# Nanobody design against a DUF3447 domain-containing protein

An acidic, amide-rich protein surface poses a chemical problem: its polar groups are already well served by water, and a binder must compensate for the water it displaces. The site considered here, on a DUF3447 domain-containing protein from Trichomonas vaginalis, mixes such groups with a few nonpolar side chains.

Target sequence: MSECLKYQIPDEECMKYAMISHNIDFVTFLMNEYNLEINISDCVFYNNLDAFLVYFDQTNDLNKCFVYSQIFNIPSFCKYFLSHDANINEKDNRGNTALHIAAQYNCSEVAEYLLLHCANINEKDNSLNTALHIAA

Starting nanobody (VHH): QVQLQESGGGLVQPGGSLRLSCAASGSTFNINKMGWYRQVPGKERELVATITRRGYPRFADSARGRFTISRGNAKNTVYLQMNNLKPEDTAVYYCWSRPERSYREQTWGQGTQVTVSS

All structures and binding outcomes come from computational prediction, not from laboratory measurement. Numbering is sequential along each chain rather than by an antibody scheme. Target residues are labelled as such; all others belong to the nanobody, whose binding loops are CDR1, CDR2 and CDR3.

Candidate 1. T50Q/E100T/Y103Q alters CDR2, where T50 hydrogen-bonds to target N35, and CDR3, where E100 lies near the like-charged target E33 and Y103 rests against target D57 and Q58. The variant is predicted to bind worse than the starting design and is dropped. It cannot be placed reliably on the target, so the loss is traceable to no single change.

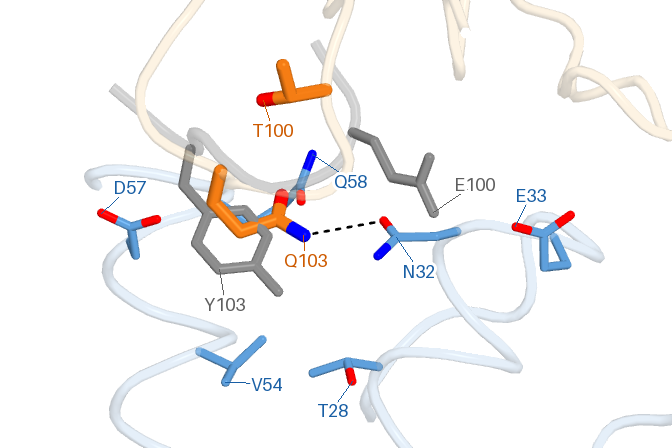
Y103Q and E100T near target N32, E33, D57 and Q58, with old side chains in gray, new ones in orange and target residues in blue. Dashes in these pictures mark polar contacts in a single prediction; the text goes by what most predictions agree on, which may be fewer bonds.

Candidate 2. Y56R replaces a CDR2 tyrosine that lies against target I9 and Y34 and makes a backbone hydrogen bond to target N35. Predicted recognition of the target is far poorer, and the change is discarded. No dependable binding geometry emerges; a flexible, charged arginine is probably a poor substitute for a ring on this nonpolar patch.

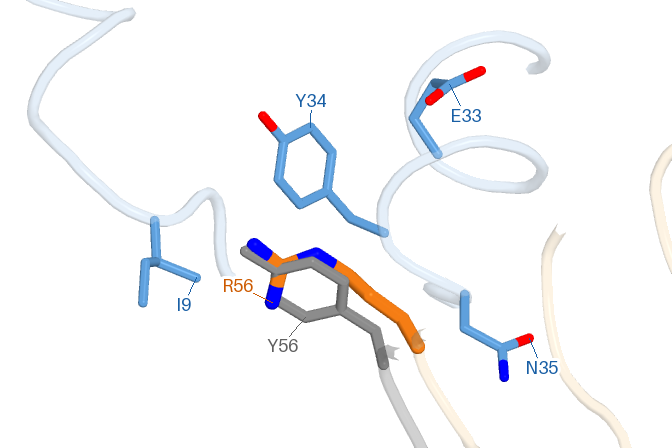
Y56R with target I9, E33, Y34 and N35.

Candidate 3. E100K reverses the charge of the CDR3 glutamate near target E33. It has essentially no effect on predicted binding and is not adopted. K100 finds no stable partner, although nanobody N32 now meets target N32. Removing the apparent repulsion seems insufficient here.

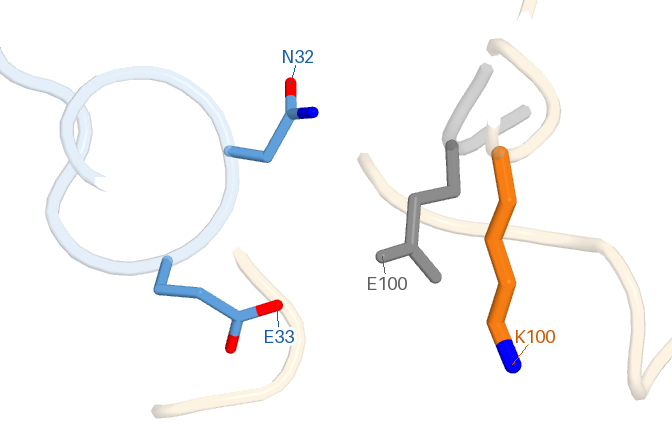
E100K beside target N32 and E33.

Candidate 4. E105D shortens a CDR3 side chain that has no lasting contact with the target. Placed in the starting design, it leaves modelled binding about where it was and is set aside. The aspartate also lacks a partner, which likely explains the indifference.

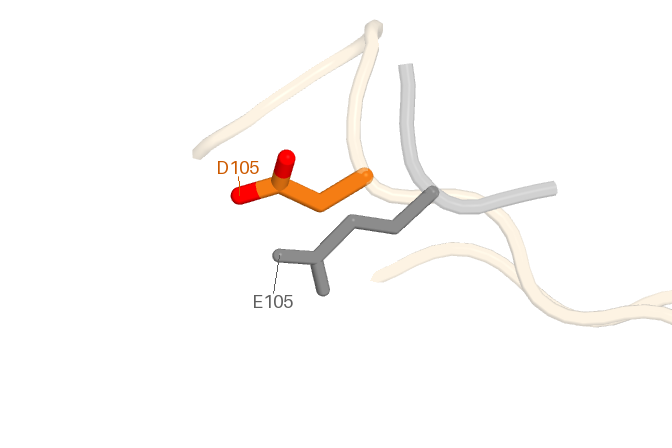
E105D, with no target residue close enough to draw.

Candidate 5. N32Y/R54Y/R58N changes nanobody N32 in CDR1, which grazes target N32 and E33, and the CDR2 arginines R54 and R58, which form salt bridges with target E33 and E37, respectively. The computed consequence for complex formation is a large loss, and the starting design stands. The complex is too uncertain to inspect. Lost charge pairing is a plausible cause, though added bulk at position 32 may contribute.

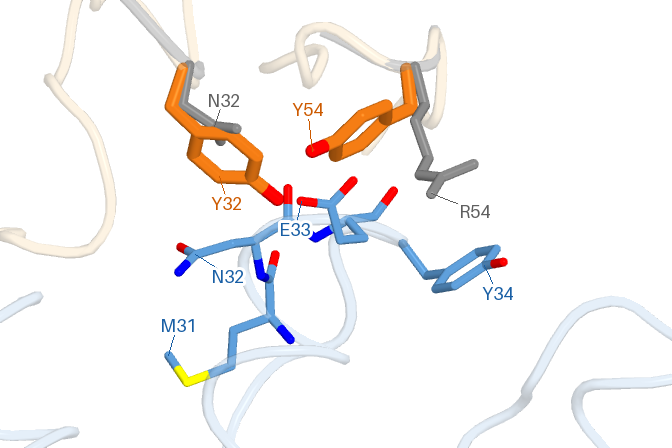
R54Y and N32Y, laid onto the earlier design's pose, with target M31, N32, E33 and Y34.

Candidate 6. I51V trims a CDR2 residue in marginal contact with target N35. The variant shows no clear predicted gain or loss and is not retained. Valine remains just as peripheral, suggesting that the missing methyl group matters little. Elsewhere, nanobody N32 settles against target N32.

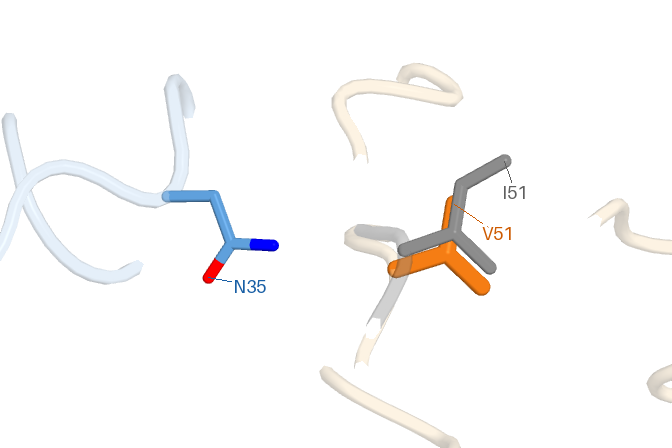
I51V beside target N35.

Candidate 7. Y56H puts a smaller, more polar ring in place of the CDR2 tyrosine covering target I9 and Y34. Modelled recognition is much poorer, so the tyrosine stays. The variant has no trustworthy placement, but the arginine and histidine results together suggest that this patch needs a broad, largely nonpolar face.

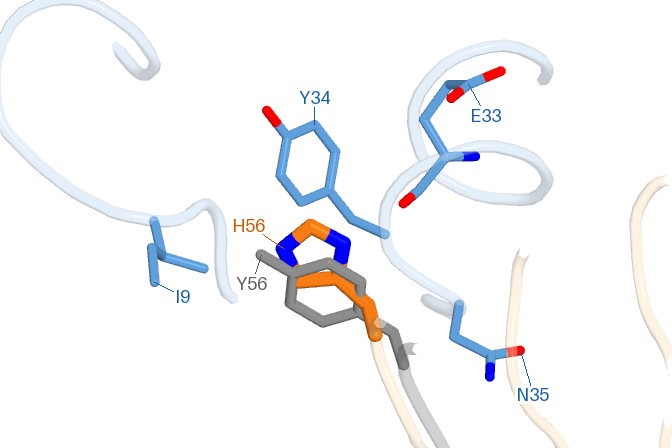
Y56H with target I9, E33, Y34 and N35.

Candidate 8. T52V exchanges a hydroxyl for a methyl group in CDR2, where T52 hydrogen-bonds to the backbone of target E33 and touches target E33 and N35. The change improves predicted binding, giving the best design so far. V52 keeps only the packing against target N35, while K33 loses its hydrogen bond to the target M31 backbone and R58 its packing against target N35. These losses do not explain the gain; possibly valine fills the same space at a lower cost in shedding water.

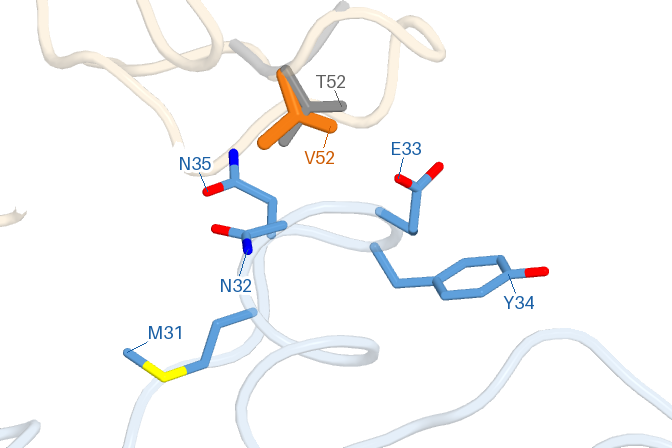
T52V among target M31, N32, E33, Y34 and N35.

Candidate 9. K33R/V52I/R104K makes a conservative change in each loop. K33 hydrogen-bonds to target N35, V52 leans on that same residue, and R104 lies against target D57 while hydrogen-bonding to target N60. In the best design so far, the set shifts predicted binding very unfavorably and is rejected. No reliable complex is obtained. At least one position seems sensitive to side-chain shape, since charge is preserved throughout.

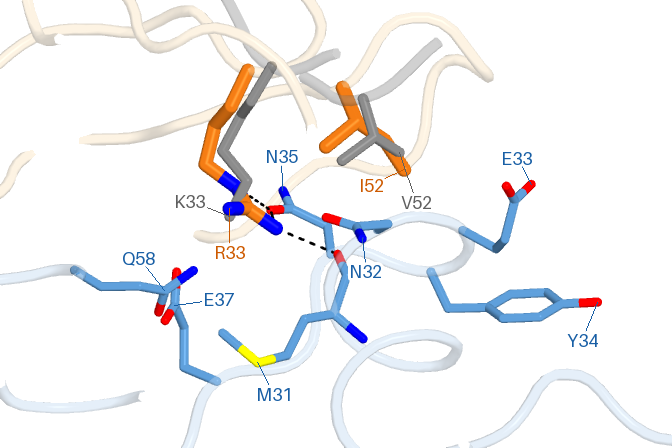
V52I and K33R with target M31, N32, E33, N35 and E37.

Candidate 10. R98K/Y103T/R104F alters CDR3, where R98 hydrogen-bonds to target Q58, Y103 now only brushes target D57 and Q58, and R104 engages target D57 and N60. The expected consequence for binding is a loss, and the changes are dropped. K98 touches target Q58 without the hydrogen bond, T103 gains packing and a backbone hydrogen bond with target D57, F104 rests on target N60, and E100 loses contact with target N32. Giving up the arginines' hydrogen bonds may outweigh the new contacts.

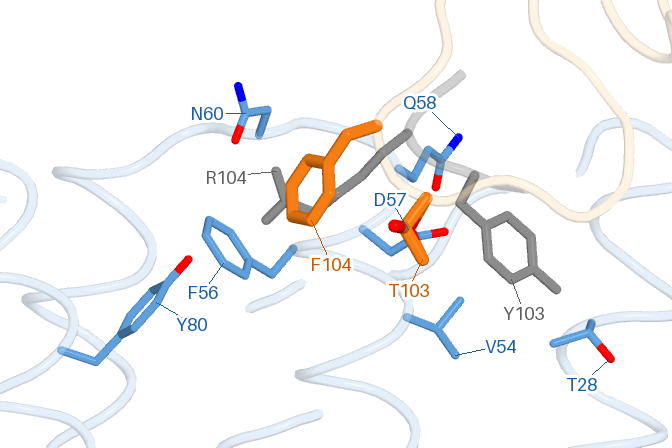
R104F and Y103T with target V54, D57, Q58 and N60.

Candidate 11. F29D puts an acid in place of a CDR1 phenylalanine with no persistent target contact. The variant is predicted to bind about equally well and is not carried forward. R54 gains a hydrogen bond to target Y34, but D29 stays unengaged, which probably accounts for the tolerance.

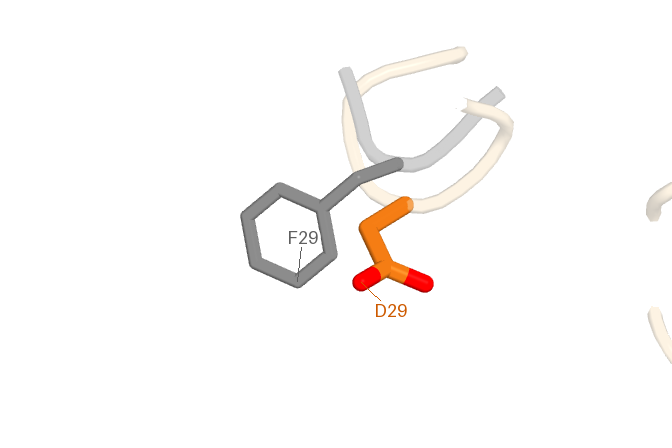
F29D, with no target residue within drawing range.

Candidate 12. P57E replaces a CDR2 proline that only skims target N35. Predicted recognition is poorer, and proline is retained. E57 is equally marginal; R54 gains a hydrogen bond to target Y34 and Y103 reaches target V54, but R98 loses its hydrogen bond to target Q58. Proline may brace the loop, or an added carboxylate may be unwelcome near this acidic surface.

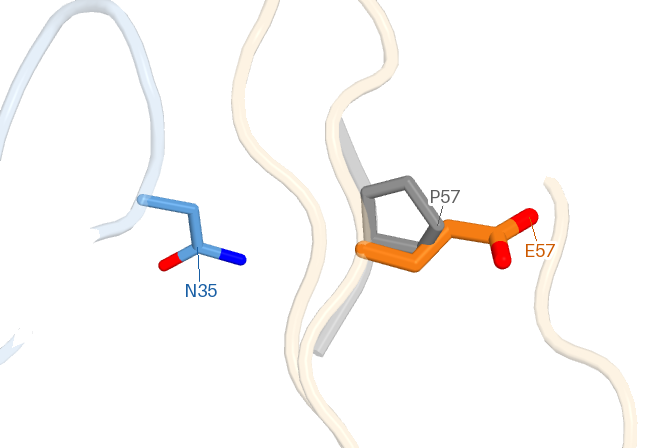
P57E beside target N35.

Candidate 13. E105D again shortens the unengaged CDR3 glutamate, now alongside T52V. It has no appreciable effect on computed binding and is left out. As before, D105 makes no regular target contact, consistent with a position outside the interface.

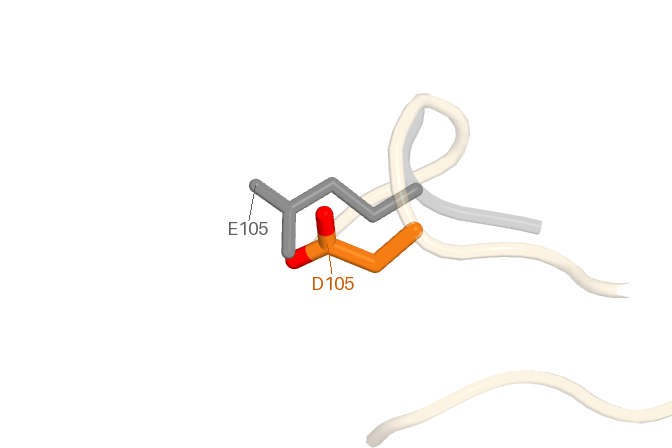
E105D, with no target residue near enough to show.

Candidate 14. E100K/S102N/E105D alters CDR3, where E100 touches target N32 close to target E33, and S102 and E105 have no stable partners. Together the changes shift predicted binding favorably and join T52V in the best design so far. K100 forms a salt bridge with target E33 and adds a backbone hydrogen bond to its packing against target N32. N102 grazes target D57 and D105 remains free, while V52, R54 and Y103 gain contacts with target N32, Y34 and M31, respectively. Charge complementarity is an attractive explanation, but E100K alone is neutral in the starting design and S102N is never tested alone, so the credit belongs to the combination.

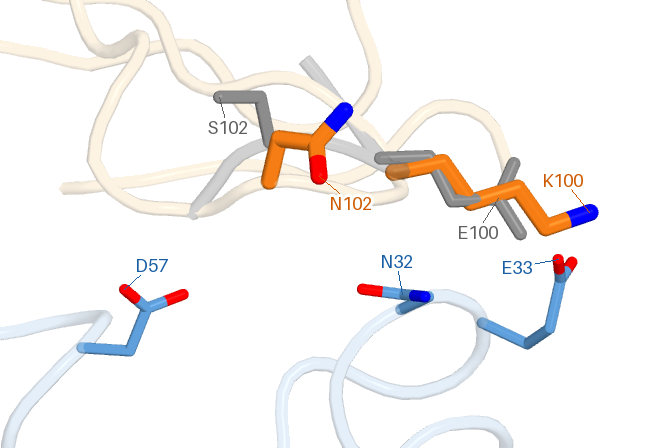
E100K and S102N with target N32, E33 and D57.

Candidate 15. R54Y/R58L/R104N replaces salt-bridging arginines in CDR2 and CDR3: R54 pairs with target E33, R58 with target E12 and E37, and R104 with target D57. The modelled result is a large loss in complex formation, and the set is discarded. No convincing arrangement is found, plausibly because so much positive charge is withdrawn from an acidic site.

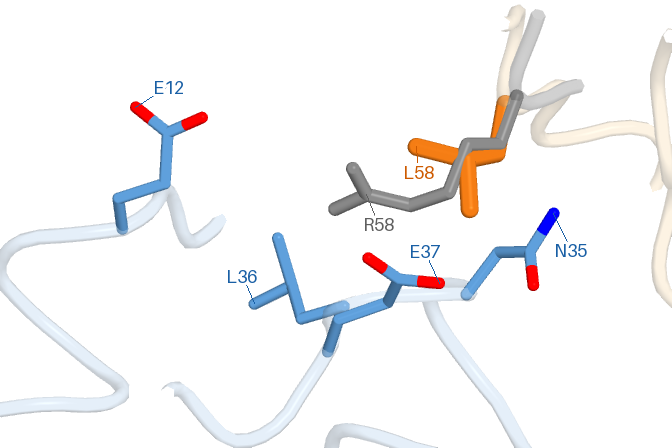
R58L with target E12, N35, L36 and E37.

Candidate 16. Y103F removes the hydroxyl from a CDR3 tyrosine that contacts target M31, V54, D57 and Q58, with a hydrogen bond to target N32 and a backbone one to target D57. The variant is predicted to bind better and becomes the best design so far. F103 gives up those hydrogen bonds but keeps the packing and extends it to target T28. R98 also packs against target Q58, and Q106 hydrogen-bonds to the target D57 backbone. This partly nonpolar helical surface appears to suit a plain ring.

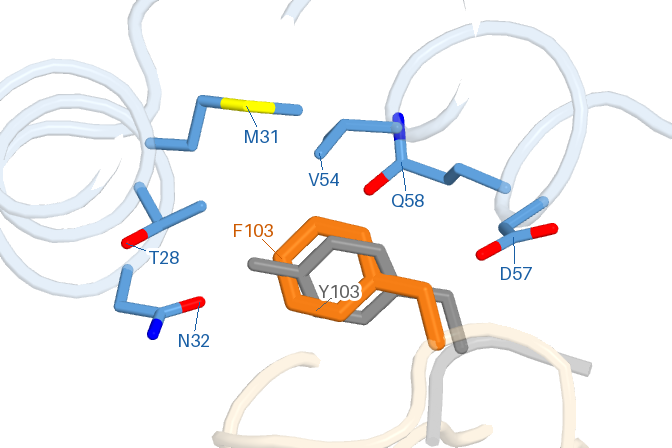
Y103F among target T28, M31, N32, V54, D57 and Q58.

Candidate 17. Q106H replaces a CDR3 glutamine that hydrogen-bonds to the backbone of target D57 and Q58. Predicted recognition is intact but no better, so glutamine stays. H106 keeps only the bond to target D57, while W96 gains contact with target Q58, perhaps offsetting the difference.

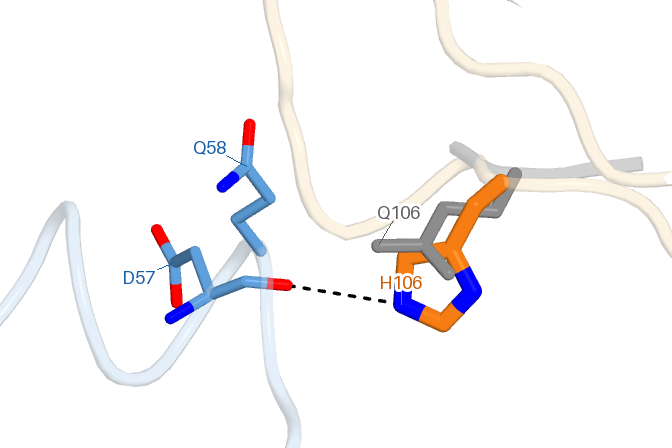
Q106H beside target D57 and Q58.

Candidate 18. R104V puts a short, nonpolar side chain in place of the CDR3 arginine that lies along target D57 and forms a salt bridge with it. The change greatly weakens predicted binding and is rejected. V104 scarcely reaches target D57, R98 loses its hydrogen bonds to target N32 and Q58, and K100 loses its backbone bond to target N32. R104 therefore seems to anchor the surrounding loop.

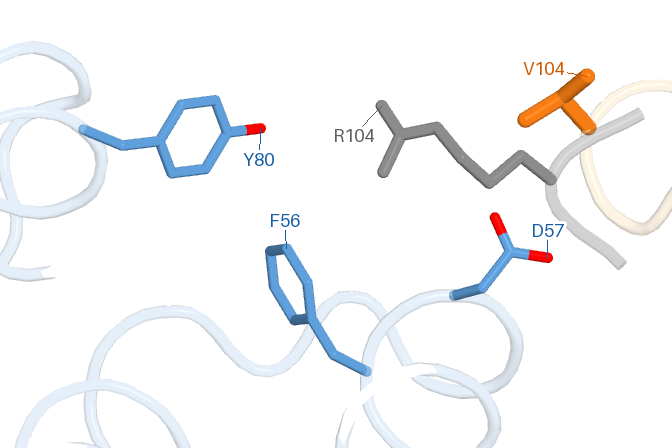
R104V with target F56, D57 and Y80.

The best design overall is candidate 16, which carries T52V/E100K/S102N/Y103F/E105D. It is predicted to bind far better than the starting design, with a confidently modelled interface.

Final sequence: QVQLQESGGGLVQPGGSLRLSCAASGSTFNINKMGWYRQVPGKERELVATIVRRGYPRFADSARGRFTISRGNAKNTVYLQMNNLKPEDTAVYYCWSRPKRNFRDQTWGQGTQVTVSS

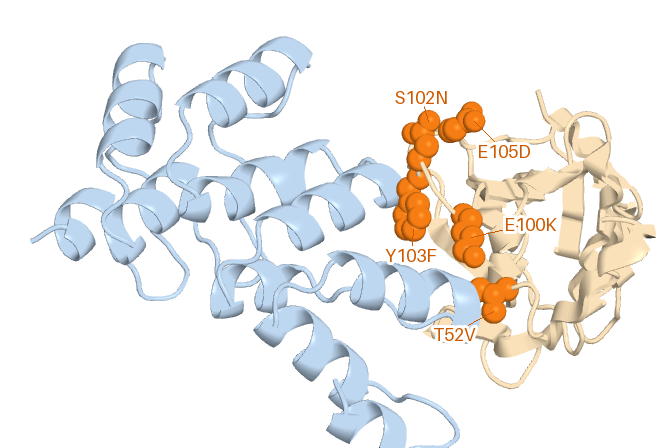
The whole final complex, with the target in pale blue, the nanobody in pale orange and side chains that differ from the start as orange spheres.

The predictions favor a binder that meets this target's acids with long, basic side chains: R54 at target E33, R58 at target E12, K33 at target E37 and R104 at target D57. Of these, only R104 is tested in isolation. Hydrogen bonds complete the polar network, from K33 and T50 to target N35, R98 to target N32 and Q58, and Q106 to the nearby target backbone. K100 is favored together with N102 and D105, although in the final model it retains only its backbone bond to target N32.

For packing, the predictions favor tyrosine at position 56 over target I9 and Y34, a compact valine at 52, and phenylalanine at 103 against target T28, M31 and V54. They argue against stripping out the interface arginines, making position 56 more polar or replacing P57 with an acid, and they show that even conservative changes made together can be costly.